An arginine in a loop, with a glutamate two residues along, marks this site on a DUF448 domain-containing protein from an Actinomycetes bacterium. The binder is a 125-residue nanobody. Every structure and binding outcome here comes from computation, and none from experiment.

Target sequence: MSPVRTCVGCREQAPSNEMLRCTTDGIRVHFGRNEPGRGAWTHPLEACVTQADRRRAWSRALKVAGPLDTSALLEELLVKNGHERAV

Starting nanobody: QVQLVESGGGVVQPGRSLRLSCAASGSLDGLIVMGWYRQAPGKQRELVASIASGSGATNYADSVKGRFTISRDNSKNTMYLQMNSLKPEDTAVYYCYALLWEEDESGREYPYAYWGQGTQVTVSS

The predicted pose of the binder on its target:
């Protein structure tokens, strides 16, 4: 059974194997399951990533000062692909 | 590499039911979540339902709660969407998806999404 983590967006708990791990280089936030350093966790849902942005939760969860660039998360996340315009 | 094949779409009258199936082939090692999106003409693709790989925890769009049920049969690598009390606004192409951790050449693990081709559901009188 995977460890239980709290989603930075919706604040609900879930096993880590159903969530996405996020890390930072101090400037940007990116997904990385096996990256070194402090992690933060989110459900694989655009709503959770967006809610974490609104709450400014990334810097607190990752224990870094100042704002972080989270724009890559939505580009990498499947939910962003689901919001592309119908062509 | 994963391939997803949907089936079960069709034309039905309001109030009727349909059951969609999504058969997965290939390795599901690293699976995070499977689910269904839908896209109606002129609209953006929207999440309908998802089911977590480990716990089986489900998530539903508000517009389908209480009417749709997502489930998964791990022994057959098949996911289902039971759609009850269908309404004209449920008319859309329904897409199966699966999100997995994949590994690049350097050993870094990243999320990667696989999509089916879609199956049409039409609800009209």
């Amino acid at each position: 059974m995977s460890p239980v983590r709290t989603c930075v967006g919706c604040r609900e708990q879930a096993p880590s194997n159903e969530m996405l791990r996020c890390t930072t280089d101090g400037i940007r936030v990116h997904f990385g399951r096996n990256e070194p350093g402090r992690g933060a966790w989110t459900h694989p849902l655009e709503a959770c990533v967006t809610q974490a942005d609104r709450r400014r939760a990334w810097s607190r969860a990752l224990k870094v000062a100042g704002p972080l660039d989270t724009s890559a998360l939505l580009e990498e996340l499947l939910v962003k692909n689901g919001h592309e315009r119908a062509v | 590499q994963v391939q997803l094949v949907e089936s079960g779409g069709g034309v039905v009258q309001p109030g009727r039911s349909l059951r969609l199936s999504c058969a997965a082939s290939g390795s599901l090692d690293g699976l995070i979540v499977m689910g269904w999106y839908r896209q109606a003409p002129g609209k953006q693709r929207e999440l309908v339902a998802s089911i977590a790989s480990g716990s089986g925890a489900t998530n539903y769009a508000d517009s389908v709660k209480g009417r749709f049920t997502i489930s998964r049969d791990n022994s057959k690598n098949t996911m289902y969407l039971q759609m009850n009390s269908l309404k004209p606004e449920d008319t859309a192409v329904y897409y199966c998806y699966a999100l997995l951790w994949e590994e690049d050449e350097s050993g870094r693990e990243y999320p990667y999404a696989y999509w089916g081709q879609g199956t049409q559901v039409t609800v009209s009188s």

Numbering runs sequentially along each chain, without an antibody scheme. Initially, the binder's CDR3 lies along the target's R33 to E35 and neighboring L20 and F31, while CDR1 and CDR2 meet the target's E18 and P44. Each design mutates the best nanobody so far, called the parent.

## Design 1

Mutating N to S at position 59 and W to F at position 101 is predicted to destabilize the complex severely. In CDR3, W101 rests on the target's L20, G32 and R33, whereas CDR2's N59 only grazes target L45. The variant has no reliable placement, so the cause is unresolved.

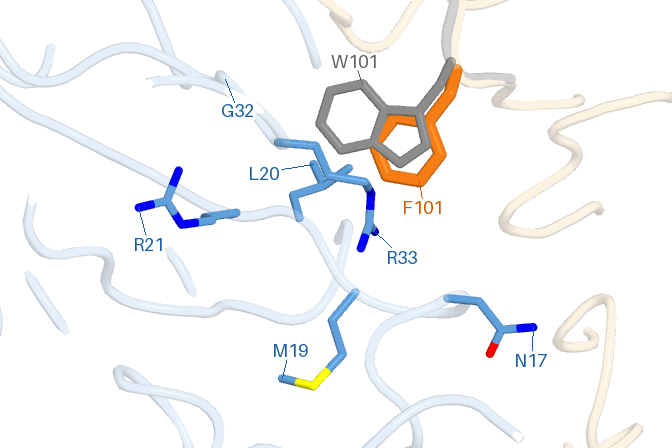
W to F at position 101 near target L20, G32 and R33, with the old side chain gray, the new one orange and the target blue. Throughout, dashed lines are the polar contacts of just the one model drawn; the description keeps to bonds found in a majority of the models.

## Design 2

With S to T at position 55 and R to Y at position 108, the prediction is about level, and the parent stays. T55 in CDR2 keeps the hydrogen bond to target E18 and adds packing on P15 and E18. Y108 in CDR3 loses the salt bridge to target E35 but reaches G32, so gains may offset losses.

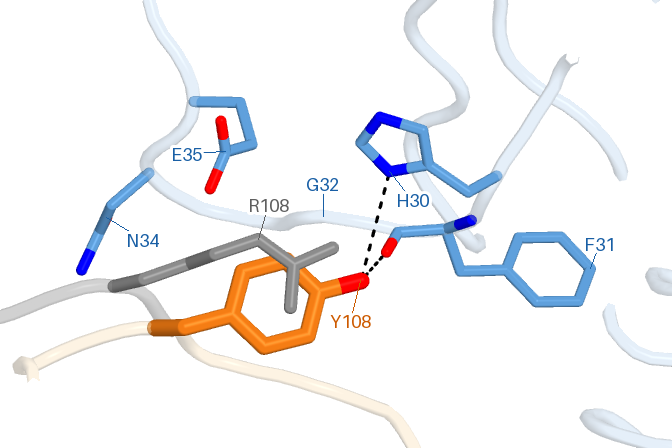
R to Y at position 108 near target F31, G32 and E35.

## Design 3

Pairing G to N at position 30 with R to Y at position 108 leaves predicted binding essentially unchanged, and neither is kept. The binder shifts, and N30 in CDR1 merely brushes target R33. Y108 again preserves the hydrogen bond to the target's F31 backbone, suggesting that the positive charge is dispensable.

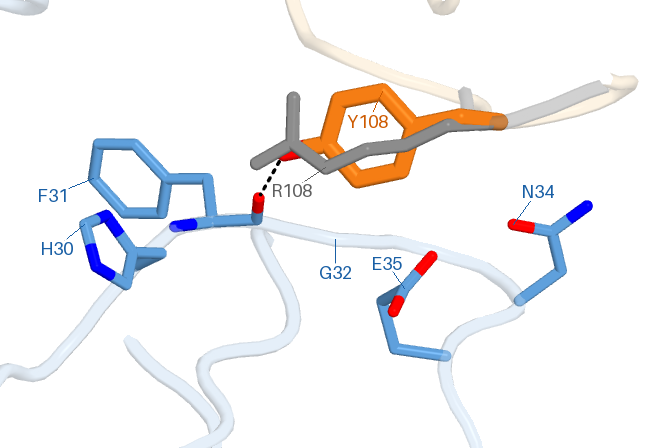
R to Y at position 108 beside target F31, N34 and E35.

## Design 4

The design with L to F at position 99 and R to A at position 108 comes out far behind in the prediction, with no dependable binding mode. A ring may crowd the spot where CDR3's L99 meets target P44, and alanine is probably too short to replace R108 against target F31 and E35.

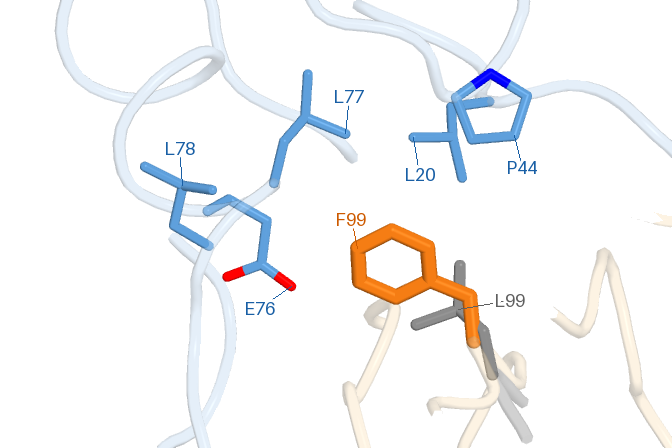
L to F at position 99 near target L20, P44 and L77.

## Design 5

After A to L at position 52 and G to A at position 54, the modelled interaction gets stronger, and this design becomes the parent. In CDR2, L52 spans target E18 and P44, where alanine reached only E18, and A54 settles against target N17. The added nonpolar surface plausibly fills space. The binder also shifts, moving its I32 from target E18 to L20 and P44.

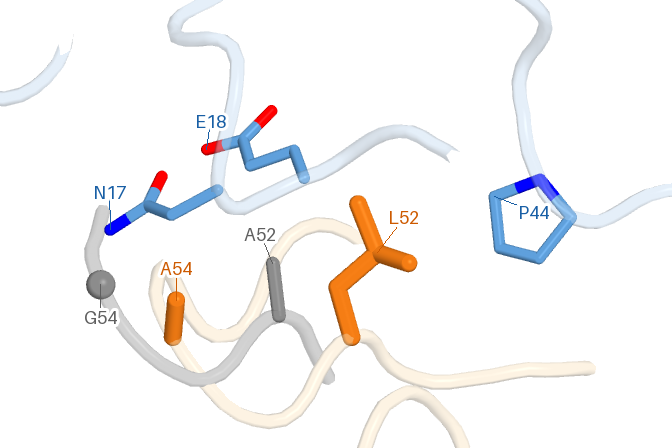
A to L at position 52 and G to A at position 54 near target N17, E18 and P44.

## Design 6

Combining L to I at position 99, D to N at position 104 and Y to P at position 112 is predicted to bind much worse. No credible complex emerges. Among these CDR3 residues, D104 has no lasting contact, L99 now sits on target L77, and Y112 lies on target G82 and hydrogen-bonds to the H83 backbone. Proline removes that side chain and may distort the loop.

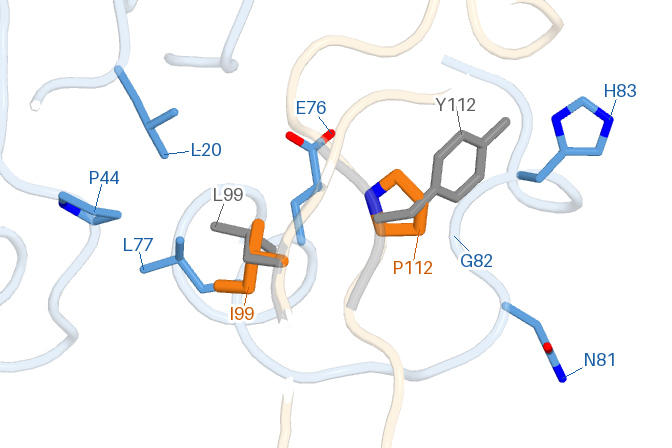
Y to P at position 112 and L to I at position 99, overlaid on the parent's pose near target L77, G82 and H83.

## Design 7

The modelled interaction gets far weaker with Y to W at position 110 and Y to P at position 112, and the docking is uncertain. The parent's Y110 only skims target R85. Losing Y112 is the shared suspect with the previous design, though the larger tryptophan may also interfere.

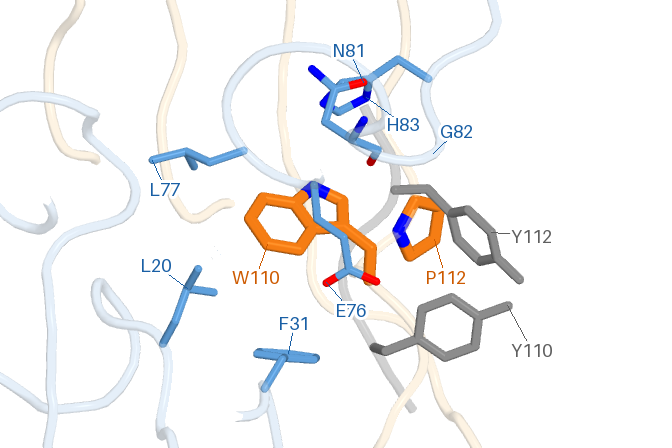
Y to W at position 110 and Y to P at position 112 near target F31, G82 and H83.

## Design 8

Together, I to Y at position 32, S to K at position 55 and Y to F at position 110 are predicted to destabilize the complex greatly, leaving no trustworthy pose. Tyrosine may not fit where CDR1's I32 meets target L20 and P44. Lysine complements target E18 in charge but may be too long to replace the S55 hydrogen bond.

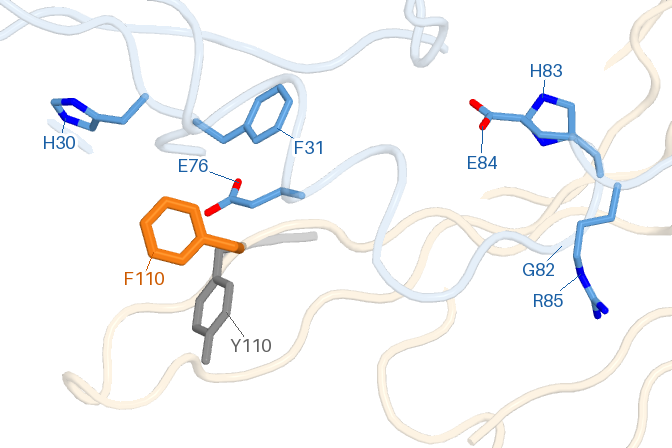
Y to F at position 110 near target F31, H83 and R85.

## Design 9

With E to D at position 105 and R to L at position 108, both in CDR3, the design comes out ahead in the prediction and is carried forward. D105 grazes the target's tail, E84 to V87, where glutamate had no stable contact. L108 trades the hydrogen bond to target F31 for packing on N34 and stays against E35. The binder moves, bringing its L99 onto target L20 and its framework Y37 into a hydrogen bond with target E46, so the benefit may be partly indirect.

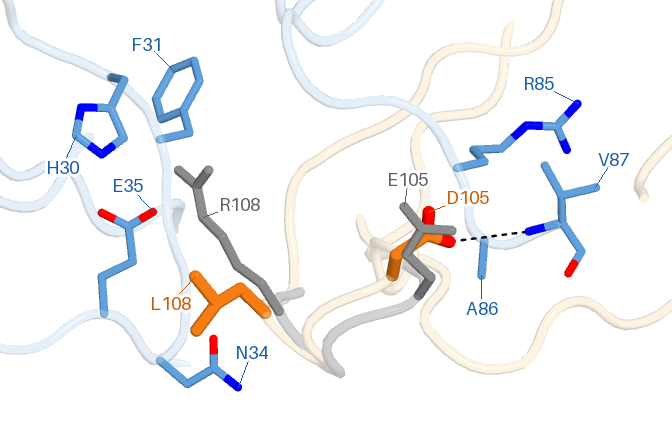
R to L at position 108 and E to D at position 105 near target N34, E35 and R85.

## Design 10

Changing I to V at position 32 and E to K at position 109 makes little predicted difference, and the parent stands. V32 still touches target L20 and P44. K109 in CDR3 replaces a salt bridge to target R33 with a like charge, yet keeps its backbone hydrogen bonds to R33 and N34. The main chain seems to matter more here than the charge.

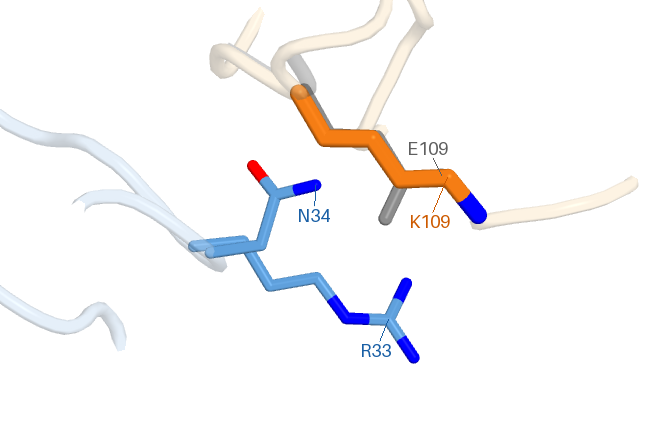
E to K at position 109 beside target R33 and N34.

## Design 11

A design carrying A to L at position 54, N to M at position 59 and Y to M at position 110 is predicted to bind worse. L54 packs on target N17, and M59 remains on target L45. Y110, which now covers target G32, E35 and H83 and hydrogen-bonds to E35, gives way to a methionine touching only F31, the likeliest cost.

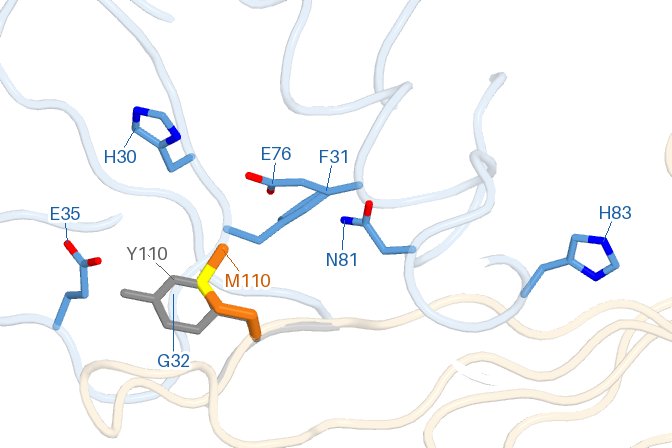
Y to M at position 110 near target F31, G32, E35 and H83.

## Design 12

Mutating L to S at position 52 and Y to K at position 114 weakens the modelled interaction. The small serine loses target P44 and scarcely reaches E18. At the end of CDR3, Y114 hydrogen-bonds to target R85, whereas lysine finds no steady partner. Either loss could account for the result.

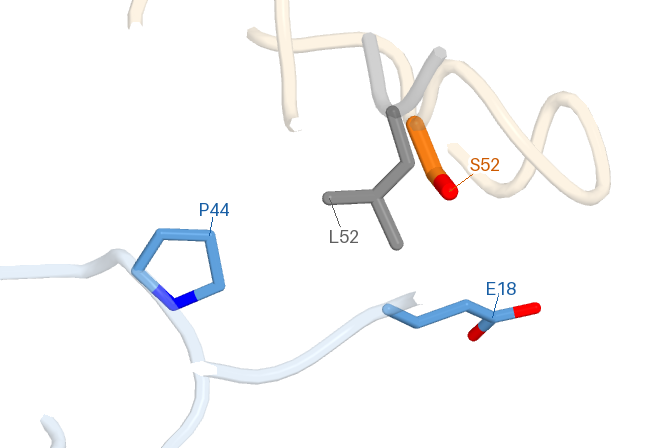
L to S at position 52 near target E18 and P44.

## Design 13

With A to N at position 54 and Y to D at position 114, the design falls behind in the prediction. N54 gains a hydrogen bond to the target's N17 backbone, and D114 exchanges the bond to target R85 for a salt bridge with K80. These polar gains apparently do not repay the packing that the binder's W101 and Y110 lose along the target's G32 to E35 loop.

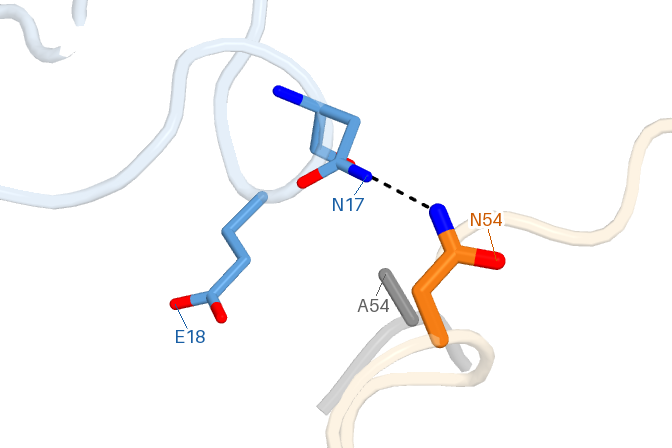
A to N at position 54 near target N17 and E18.

## Design 14

Introducing L to F at position 52 and Y to S at position 114 is predicted to destabilize the complex. F52 still meets target E18 and P44, but the binder's I32 and V33 lose P44, perhaps displaced by the ring. S114 gives up the hydrogen bond to target R85.

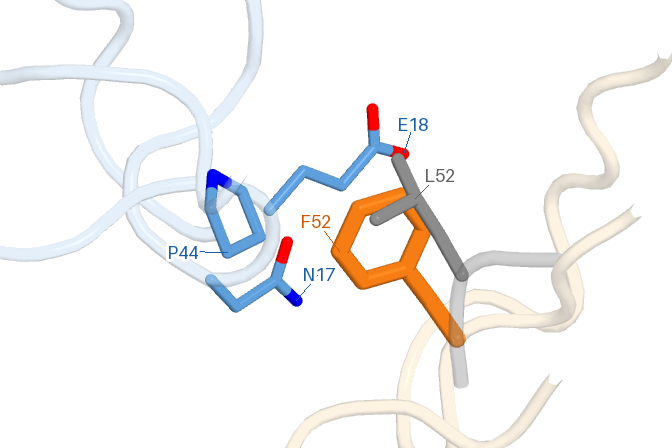
L to F at position 52 near target N17, E18 and P44.

## Design 15

The combination of D to F at position 29, V to I at position 33 and W to E at position 101 is predicted to bind better and becomes the parent. E101 retains packing on target L20 and R33 and adds a salt bridge to R33, a natural partner for an acid. In CDR1, I33 extends from target P44 to L45, while position 29 remains without a steady contact. No mutation can be credited alone.

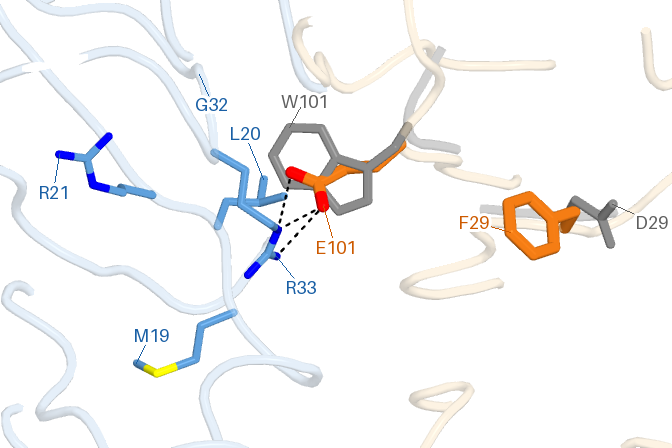
W to E at position 101 and D to F at position 29, with target L20, G32 and R33.

## Design 16

With L to A at position 52 and Y to N at position 112, the modelled interaction becomes much weaker, and no placement is convincing. Alanine probably vacates the contact with target P44. Asparagine is unlikely to match Y112, which now spreads across target K80, N81, G82 and R85.

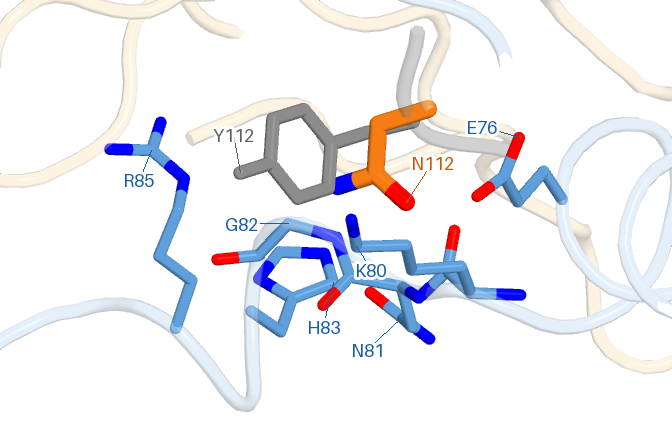
Y to N at position 112, overlaid on the parent's pose near target K80, N81, G82 and R85.

## Design 17

Mutating S to R at position 50, Y to E at position 112 and Y to S at position 114 puts the design far behind in the prediction, without a settled pose. Both rings that cover the target's K80 to R85 stretch are removed. Arginine also adds bulk and charge in CDR2, where S50 lightly touches the nonpolar target L45.

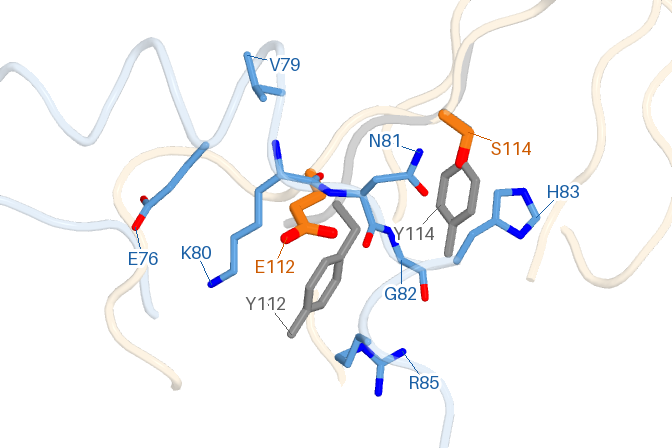
Y to E at position 112 and Y to S at position 114, overlaid on the parent's pose near target K80, G82, H83 and R85.

## Design 18

Much worse binding is predicted for I to M at position 33, S to V at position 55 and L to V at position 99, with no reliable complex to inspect. V55 lacks the hydroxyl that bonds to target E18. V99 may fall short of target L20 and L77, and M33 may fit P44 and L45 less snugly.

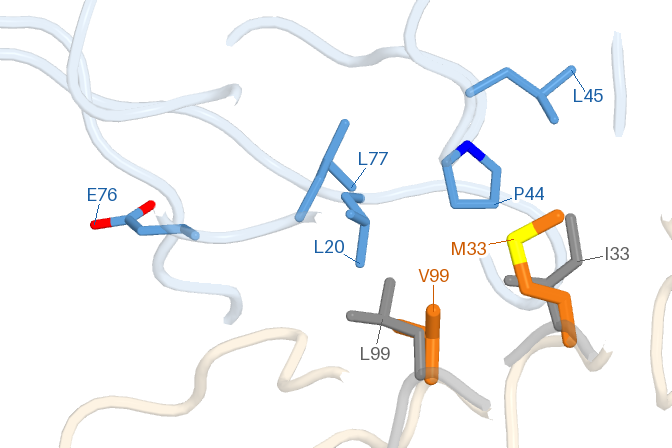
I to M at position 33 and L to V at position 99, overlaid on the parent's pose near target L20, P44, L45 and L77.

## Design 19

With Y to F at position 110 and Y to H at position 114, the design comes out behind in the prediction. F110 preserves packing on target F31, G32 and E35 but loses the hydrogen bond to E35. The smaller H114 keeps target G82 and loses H83, so even these conservative changes appear to carry a cost.

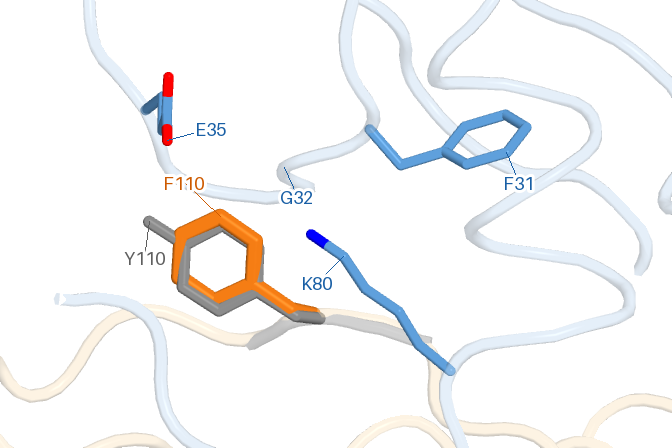
Y to F at position 110 near target F31, G32 and E35.

## The resulting nanobody

Design 15 is the best overall and is predicted to bind far better than the starting nanobody, with a confidently modelled interface. It carries F29, I33, L52, A54, E101, D105 and L108.

Final sequence: QVQLVESGGGVVQPGRSLRLSCAASGSLFGLIIMGWYRQAPGKQRELVASILSASGATNYADSVKGRFTISRDNSKNTMYLQMNSLKPEDTAVYYCYALLEEEDDSGLEYPYAYWGQGTQVTVSS

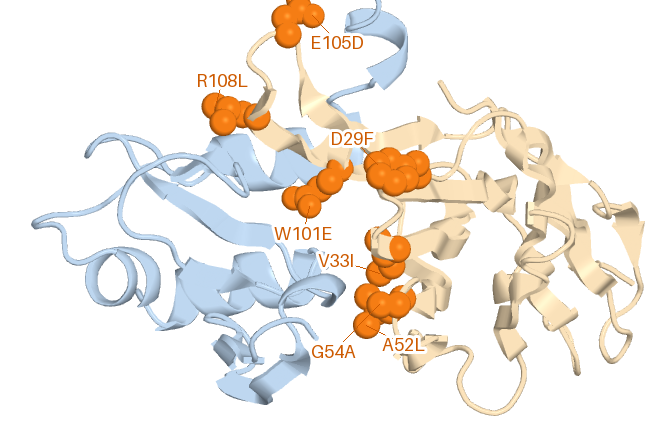
The final complex, with the target pale blue, the binder pale orange and side chains that differ from the start as orange spheres.

## What the target favors

The predictions favor medium-sized aliphatic side chains on the target's L20, P44, L45 and L77, supplied by binder positions 32, 33, 52 and 99. A small hydroxyl side chain at binder position 55 suits target E18. Along the target's R33 to E35 loop, they favor glutamate at binder position 101, leucine at 108, backbone pairing at 109 and tyrosine at 110. Tyrosines at binder positions 112 and 114 cover the target's K80 to R85 stretch.

The predictions argue against replacing those tyrosines or L99, shrinking L52 or making it aromatic, and trading packing for polar contacts. Because every design combines mutations, each single-position preference remains an inference.